# Reading the interface between a minibinder and a thioesterase

The starting design is an 87-residue minibinder whose three helices lie against a thioesterase.

Target sequence: MSSIFDLHIQVQPHHIDALGHVNNVMYVQWMQDVAAAHVETLGVGVTKYLELKHAMVAVEHHVQYRKAAFEGEQIVLRTWLDDINALYSFRQYVFFRPSDQTVLFVGNTKWACIEIATGRPKRMSPTFTHAYKPLDSSINPYDFTVSYA

Starting design: GKEAQKQYVKALLIQLPIQALAILALQHAGKPEAFEKEMDKKQKKYEKIARKFAKEEGIGFTEDDIKEILDKTKKAGEEEMELVKDQ

This is the structural model for those sequences.
């Protein structure tokens, strides 16, 4: 399944803020991390960006911080592609603690394709549009009993 | 102009690899020697790509520009690995 992806992390001391839980900024960093990891597994990561001379960049994020997470906890960063057209991909995220299936964070991102040399909008090459598929409607991304690799 | 394009492209040739190296560090948490091997391989590829990109686009990268790209990406990768090496 190439449209949905899980990245497993353990909360480290440097993720923790002065209040004793994961710093909210880290969740946004993890959105970028899991999206990058997902596209690397699709074969359209950074090397392909540079070869094709276009890249996907985040235009906007919408996020909700649902529950706190603490040092040493295991978190699953789940992401999937919701929609795509020639200029944009729309990505969804749910971060959950698998031990009790608690949702910690939800988000979405609008990613735009740009030409690297100029920074201007560019239509995605077929390489990207063939790799970037919306999640099949038969898949429930909120089924936390399923794991995606 | 040409100088502005050069600086913009150099910035992207630094920032995009930094994202990939941060992911590589997470995937190699607790495995700093394996990370170093993979990062060295990535660095060689990033150098080749930067030189090819500049030649094809008519961008006049000096050897100092290439060194800057490689030094900044390597430093960022090492910093990410330091945060997770004892996992």
């Amino acid at each position: 399944m190439s449209s949905i992806f899980d990245l497993h992390i353990q909360v480290q001391p440097h993720h923790i803020d002065a209040l004793g839980h994961v710093n909210n900024v880290m969740y946004v960093q993890w959105m970028q991390d899991v999206a990058a990891a997902h596209v690397e597994t699709l074969g359209v990561g950074v090397t392909k960006y540079l070869e094709l001379k276009h890249a996907m960049v985040a235009v906007e994020h919408h996020v909700q911080y649902r529950k706190a997470a603490f040092e040493g906890e295991q978190i699953v960063l789940r992401t999937w592609l919701d929609d795509i057209n020639a200029l944009y991909s729309f990505r969804q995220y749910v971060f959950f603690r698998p031990s009790d299936q608690t949702v910690l964070f939800v988000g979405n991102t609008k990613w735009a394709c740009i030409e690297i040399a100029t920074g201007r909008p560019k239509r995605m090459s077929p390489t990207f549009t063939h790799a970037y598929k919306p999640l099949d409607s038969s898949i429930n991304p909120y089924d936390f009993t399923v794991s995606y690799a | 102009g040409k100088e502005a394009q050069k600086q913009y492209v150099k910035a992207l040739l630094i920032q995009l690899p930094i994202q990939a190296l941060a992911i590589l560090a997470l995937q190699h948490a607790g495995k700093p020697e394996a990370f170093e091997k993979e990062m060295d391989k990535k660095q060689k590829k990033y150098e080749k790509i930067a030189r090819k990109f500049a030649k094809e686009e008519g961008i006049g990268f000096t050897e100092d520009d290439i060194k800057e790209i490689l030094d900044k990406t390597k430093k960022a990768g090492e910093e990410e690995m330091e945060l997770v090496k004892d996992q």

Along helix 1, binder Tyr8, Val9 and Leu12 rest on the target loop from Ile116 to Gly119. The middle of that helix covers target Val46 and Leu50, and binder Ile23 meets target Asp33, Ala36 and Ala37. Helix 2 lies against target Thr47 and Leu50, sets binder Phe53 beside the same loop, and pairs binder Glu56 and Glu57 with target Lys53. The binder's far end reaches target Gln12 and His14.

All structures and binding outcomes here are computed predictions, not measurements. Each candidate is made from, and compared with, the best design so far, called the working design. Residues belong to the binder unless marked as the target's.

## Leu26Phe and Glu57Arg

What would you expect from applying Leu26Phe and Glu57Arg together?

Prediction: Weaker binding is likely. Leu26 originally grazes target Asp33, and Glu57 forms a salt bridge with target Lys53. The candidate cannot be placed reliably on the target. Arginine may turn an attraction into repulsion, but neither substitution is tested alone. Both are dropped.

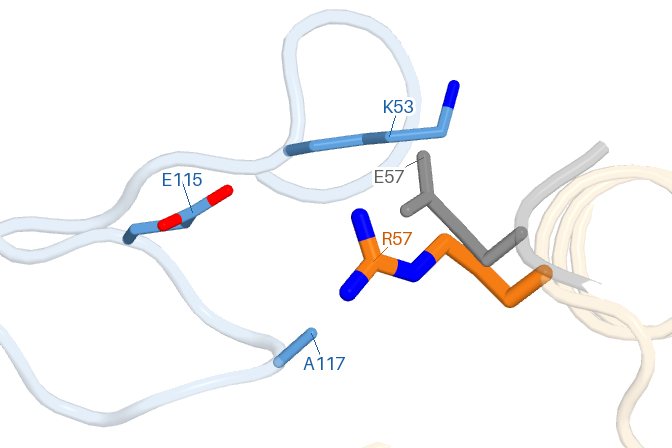
Glu57Arg near target Lys53, Glu115 and Ala117, with the old side chain gray, the new one orange and target residues blue. In every panel, a dashed line is a polar contact in that particular model; the text counts only contacts that most of the models share.

## Ile49Ala

Does Ile49Ala make a better, worse or equivalent binder?

Prediction: A far better binder, which becomes the working design. On helix 2, isoleucine touches target Thr47 and Leu50, while alanine keeps only the latter. Elsewhere, Gln5 gains a hydrogen bond to the backbone of target Ala117, and helix 1 gives up target Val46 while reaching target Leu7 and Gln12. A small, helix-favoring residue may let the binder settle more comfortably.

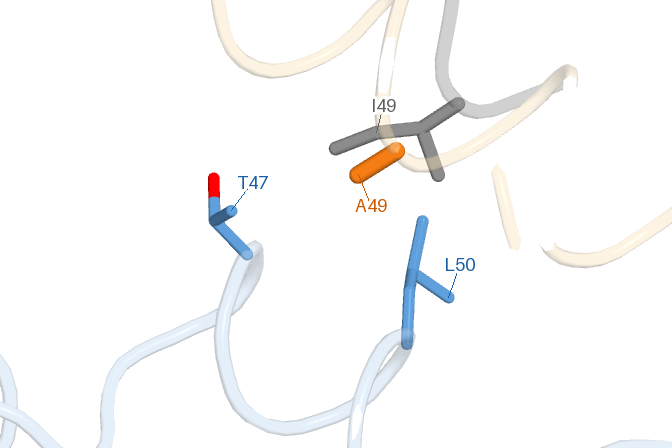
Ile49Ala beside target Thr47 and Leu50.

## Lys45Ala

Is binding better after Lys45Ala, or not?

Prediction: No better, just about unchanged. Lys45 on helix 2 leans on target Thr47, which alanine hardly reaches. That contact appears to contribute little, and the working design keeps its lysine.

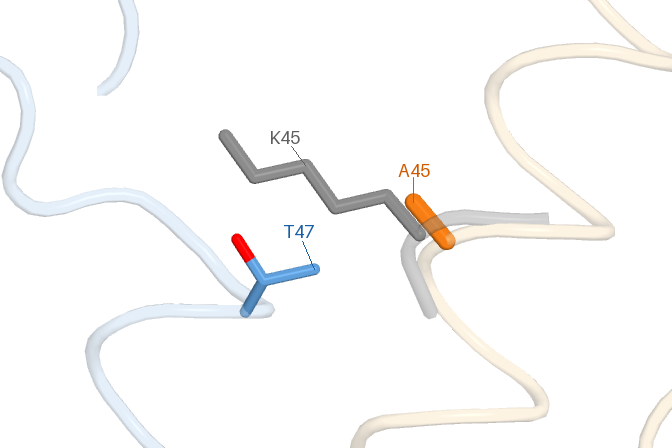
Lys45Ala beside target Thr47.

## Tyr46Phe

Is the Tyr46Phe candidate better than, worse than or the same as the working design?

Prediction: About the same. Either ring reaches from helix 2 to target Val46 and Leu50, suggesting that these nonpolar partners have no need of the hydroxyl. Tyrosine stays.

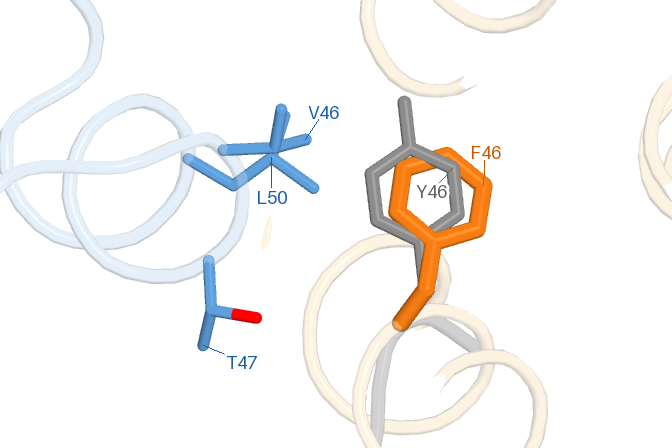
Tyr46Phe with target Val46, Thr47 and Leu50.

## Tyr46Phe and Ala49Leu

Does combining Tyr46Phe with Ala49Leu cost any binding?

Prediction: Yes, binding weakens, and the pair is set aside. Leu49 extends beyond target Leu50 to target Thr47 and Glu51. The binder shifts, and its positions 13 and 46 both lose target Leu50. Since Tyr46Phe alone is neutral, leucine is the likelier cause, perhaps by wedging the helices apart.

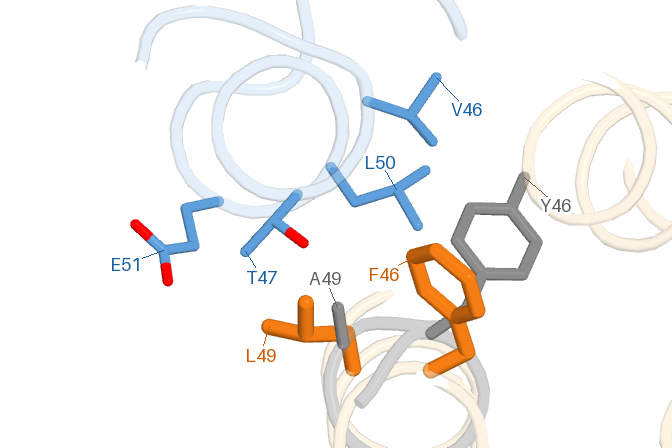
Tyr46Phe and Ala49Leu with target Val46, Thr47, Leu50 and Glu51.

## Lys45Glu

What should happen to binding with Lys45Glu?

Prediction: Expect roughly unchanged binding. Glutamate gives up lysine's contact with target Thr47 and finds no lasting partner. With alanine also tolerated, charge here seems unimportant. The substitution is not carried forward.

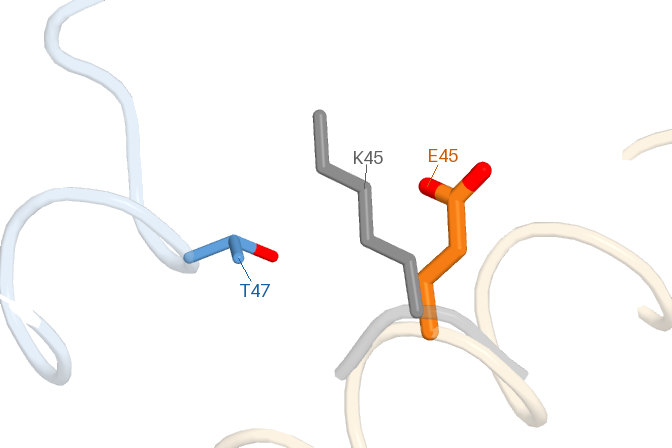
Lys45Glu near target Thr47.

## Tyr8Arg

How does Tyr8Arg rate: better, worse or equivalent?

Prediction: Equivalent. On helix 1, tyrosine lies against target Thr118 and Gly119. Arginine keeps the first of these and donates a hydrogen bond to the backbone of target Ala117, which may offset the lost ring packing. Tyr8 stays.

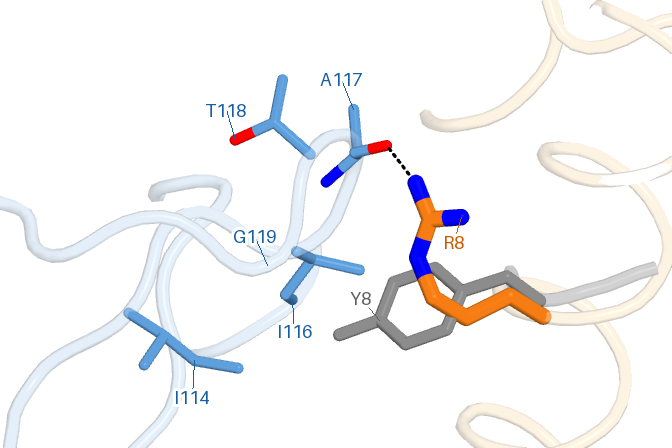
Tyr8Arg beside target Ala117, Thr118 and Gly119.

## Leu12Tyr and Tyr46Met

Does binding improve after Leu12Tyr and Tyr46Met?

Prediction: No, it is far worse, and neither is kept. Leu12 on helix 1 touches target Ile116; tyrosine adds target Ala55 and Val57, while Leu16 loses target Ala55. Met46 retains the old contacts with target Val46 and Leu50. Crowding by the larger, more polar Tyr12 is plausible, but the two effects cannot be separated.

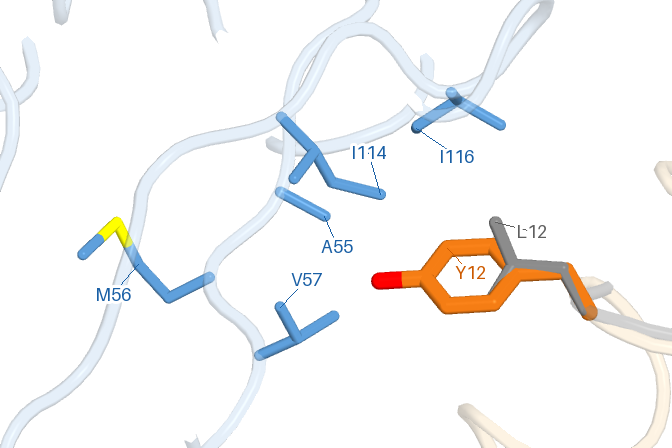
Leu12Tyr among target Ala55, Val57 and Ile116.

## Ala49Val

Compared with the working design, is Ala49Val better, worse or the same?

Prediction: Far worse, so alanine stays. Both side chains touch target Leu50, and Leu26 loses target His15, which hardly explains so large a drop. Valine, like the original isoleucine, branches next to the backbone, a shape that may suit both the helix and this close approach poorly.

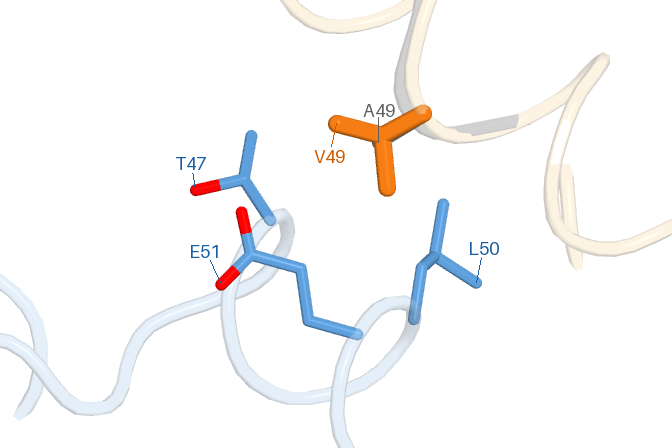
Ala49Val with target Thr47, Leu50 and Glu51.

## Leu83Glu

Is there a binding cost to Leu83Glu?

Prediction: Yes, a large one. Leu83 on helix 3 rests against target His14, and glutamate keeps that contact while adding a hydrogen bond. However, Val84 loses target Gln12, and Leu26 loses target Gln12 and His15. The new bond may not repay the lost packing and the cost of drawing a charge out of water. Leucine is retained.

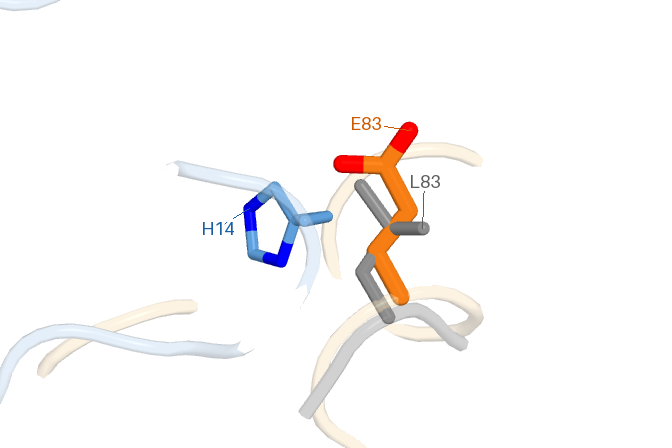
Leu83Glu beside target His14.

## Phe53Asp

What would you expect if the binder carried Phe53Asp?

Prediction: Expect much weaker binding. The Phe53 ring on helix 2 nestles among target Leu50, Lys53, Ile116 and Ala117; with aspartate, no dependable binding arrangement emerges. A short, charged side chain probably cannot fill this largely nonpolar site, even with a lysine nearby. Phenylalanine stays.

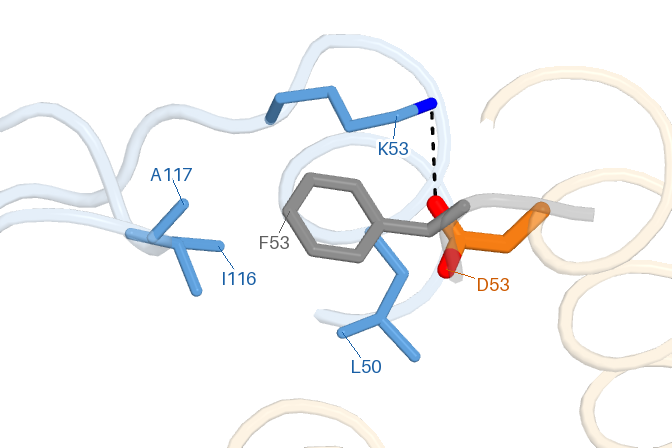
Phe53Asp with target Leu50, Lys53, Ile116 and Ala117.

## Glu56Tyr

Does Glu56Tyr give a better, worse or equivalent binder?

Prediction: A worse binder. Glu56 on helix 2 lies along target Lys53 and forms a salt bridge with it, whereas tyrosine only brushes it. Losing the charge pair is the likely reason, and glutamate is kept.

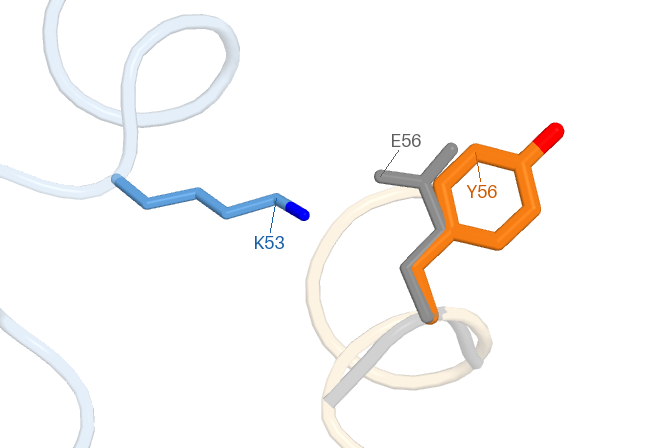
Glu56Tyr beside target Lys53.

## Val84Leu

Is binding better with Val84Leu, or not?

Prediction: No, it is worse. Either residue on helix 3 touches target Gln12, but with leucine present, Leu26 loses target Gln12 and His15. The longer side chain may disturb neighboring packing. Valine remains.

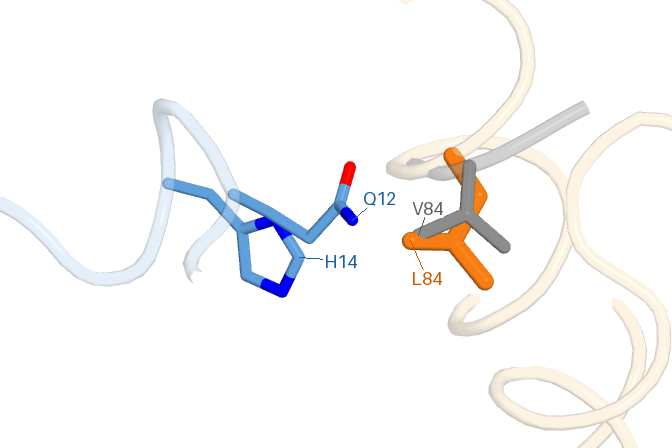
Val84Leu near target Gln12 and His14.

## Ile23Ala

Is Ile23Ala better than, worse than or level with the working design?

Prediction: Better, and it becomes the new working design. Ile23 contacts target Leu7 and Asp33, while alanine sits against target Ala36 and Ala37. Leu26 moves from target Gln12 and His15 to target Leu7, and Ala20 gains target Glu40 and Val46. Less bulk seems to let helix 1 lie closer to the target helix.

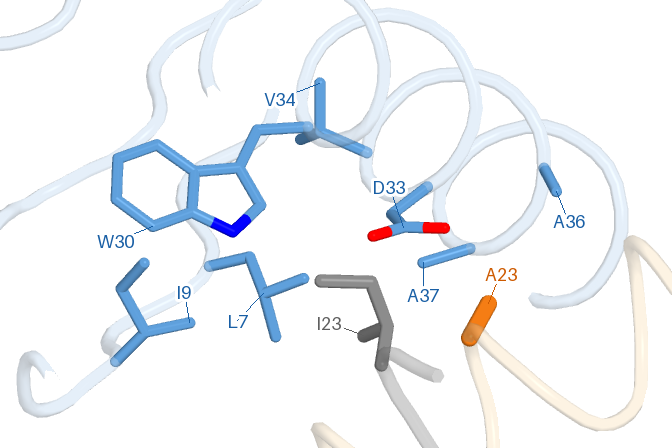
Ile23Ala among target Leu7, Asp33, Ala36 and Ala37.

## Ala22Arg

Does Ala22Arg cost anything in binding?

Prediction: No, binding holds about level. Ala22 on helix 1 scarcely reaches target Asp33; arginine forms a salt bridge with it and also touches target Gln29. The price of immobilizing a flexible side chain may cancel the attraction. Alanine stays.

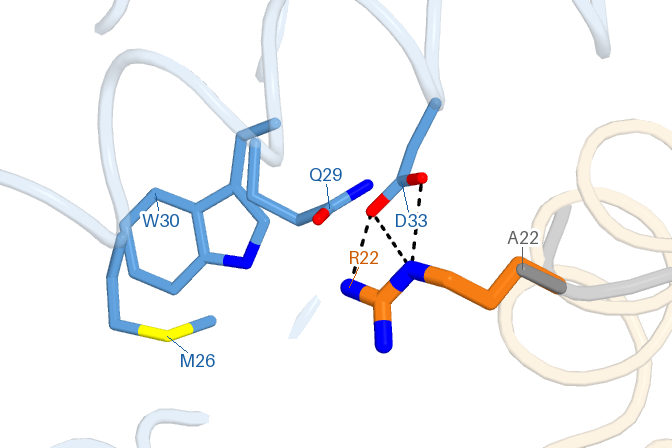
Ala22Arg near target Gln29 and Asp33.

## Pro17Gln and Ala50Met

What would you expect from Pro17Gln together with Ala50Met?

Prediction: Probably stronger binding, and both enter the working design. Met50 on helix 2 settles against target Leu50, which alanine only grazes. Position 17 barely meets target Val46 either way. Elsewhere, Gln19 gains a hydrogen bond to target Gln32 and Val9 reaches target Ile116, though Tyr46 loses target Leu50. Removing proline may regularize helix 1, and methionine may fill a nonpolar gap, but neither can be credited alone.

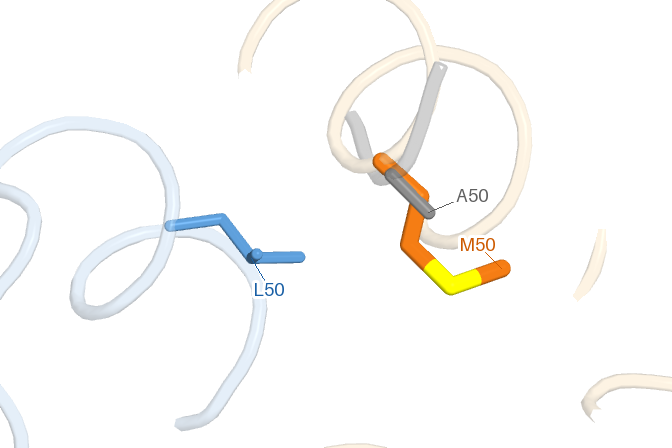
Ala50Met beside target Leu50.

## Leu26Lys and Tyr46Leu

Is a binder with Leu26Lys and Tyr46Leu better, worse or equivalent?

Prediction: Equivalent, so neither is adopted. Leu26 touches target Leu7 and Asp33; lysine gives up the former and makes a salt bridge with the latter. Leu46 only skims target Val46, where tyrosine rests, and Met50 loses target Leu50. The charge pair may balance the thinner packing.

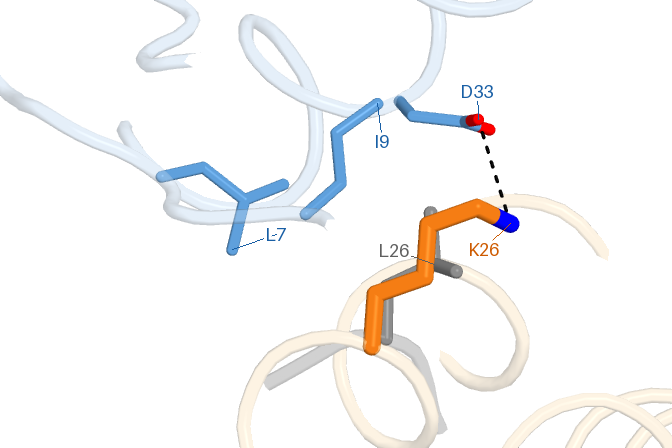
Leu26Lys with target Leu7, Ile9 and Asp33.

## Ala23Gly and Tyr46Phe

Do Ala23Gly and Tyr46Phe improve binding?

Prediction: No, it is about unchanged. Glycine loses most of alanine's contact with target Ala36 and Ala37, and Gln19 parts from target Gln32. Phe46 keeps target Val46 and adds target Leu50, while Leu26 and Gln87 reach target Ile9. Gains and losses may cancel, and the working design stands.

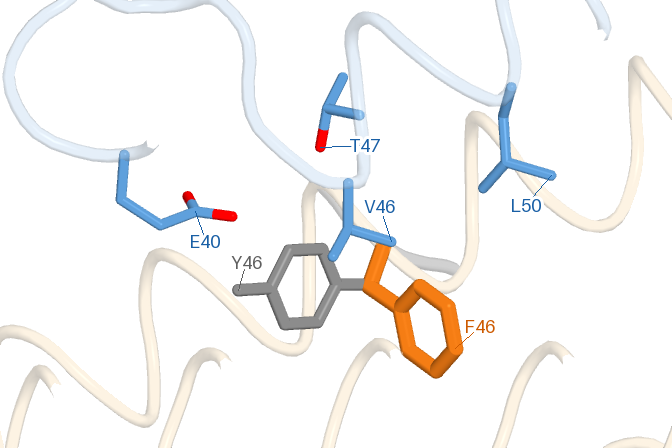
Tyr46Phe with target Glu40, Val46, Thr47 and Leu50.

## Gly60Glu

Is the Gly60Glu candidate better, worse or the same at binding?

Prediction: About the same. This loop position makes no sustained contact with the target as either residue, which probably explains its tolerance. Glycine stays.

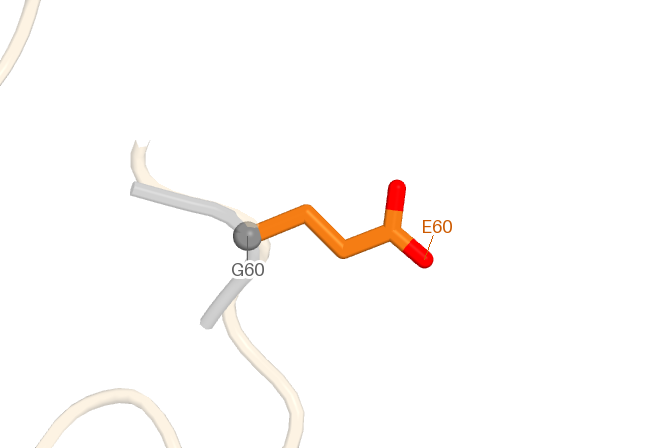
Gly60Glu, with no target residue close enough to draw.

## What this target wants from a binder

The best design of the series carries Pro17Gln, Ile23Ala, Ile49Ala and Ala50Met. It is predicted to bind far better than the start, with a confidently modelled interface.

Final design: GKEAQKQYVKALLIQLQIQALAALALQHAGKPEAFEKEMDKKQKKYEKAMRKFAKEEGIGFTEDDIKEILDKTKKAGEEEMELVKDQ

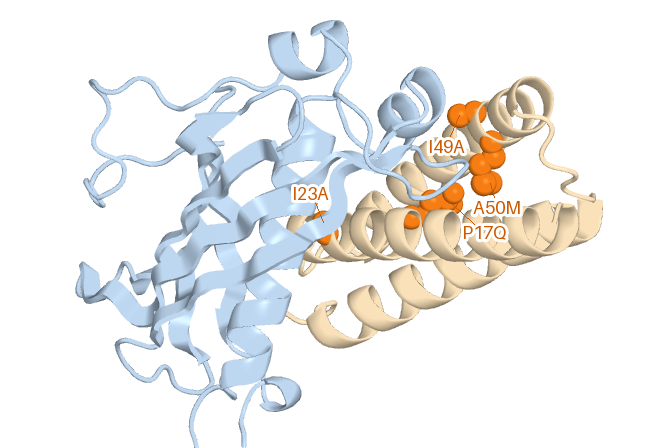
The final complex, with the target pale blue, the binder pale orange and side chains that differ from the start as orange spheres.

The predictions favor nonpolar cover for target Leu50, Ile116 and Ala117. The binder's aromatic Phe53 spans this patch, supported by Val9, Leu12, Leu13 and Met50. Methionine's apparent benefit is seen only together with replacing Pro17 by glutamine. At the edge, acidic Glu56 and Glu57 pair with target Lys53, with the clearer evidence for Glu56. On helix 3, leucine is preferred to glutamate at position 83, against target His14, and valine to leucine at 84.

Where helices approach closely, the predictions favor small side chains: alanine at binder position 49, facing target Leu50, and at 23, facing target Ala36 and Ala37. Binder positions 8, 22, 45 and 60 tolerate the substitutions tried, and 46 accepts either tyrosine or phenylalanine.

They argue against larger or branched residues at 49, an acid at 53 or 83, and giving up the salt bridge at 56. An added hydrogen bond or salt bridge does not by itself improve predicted binding, so judge each substitution by how the rest of the interface settles around it.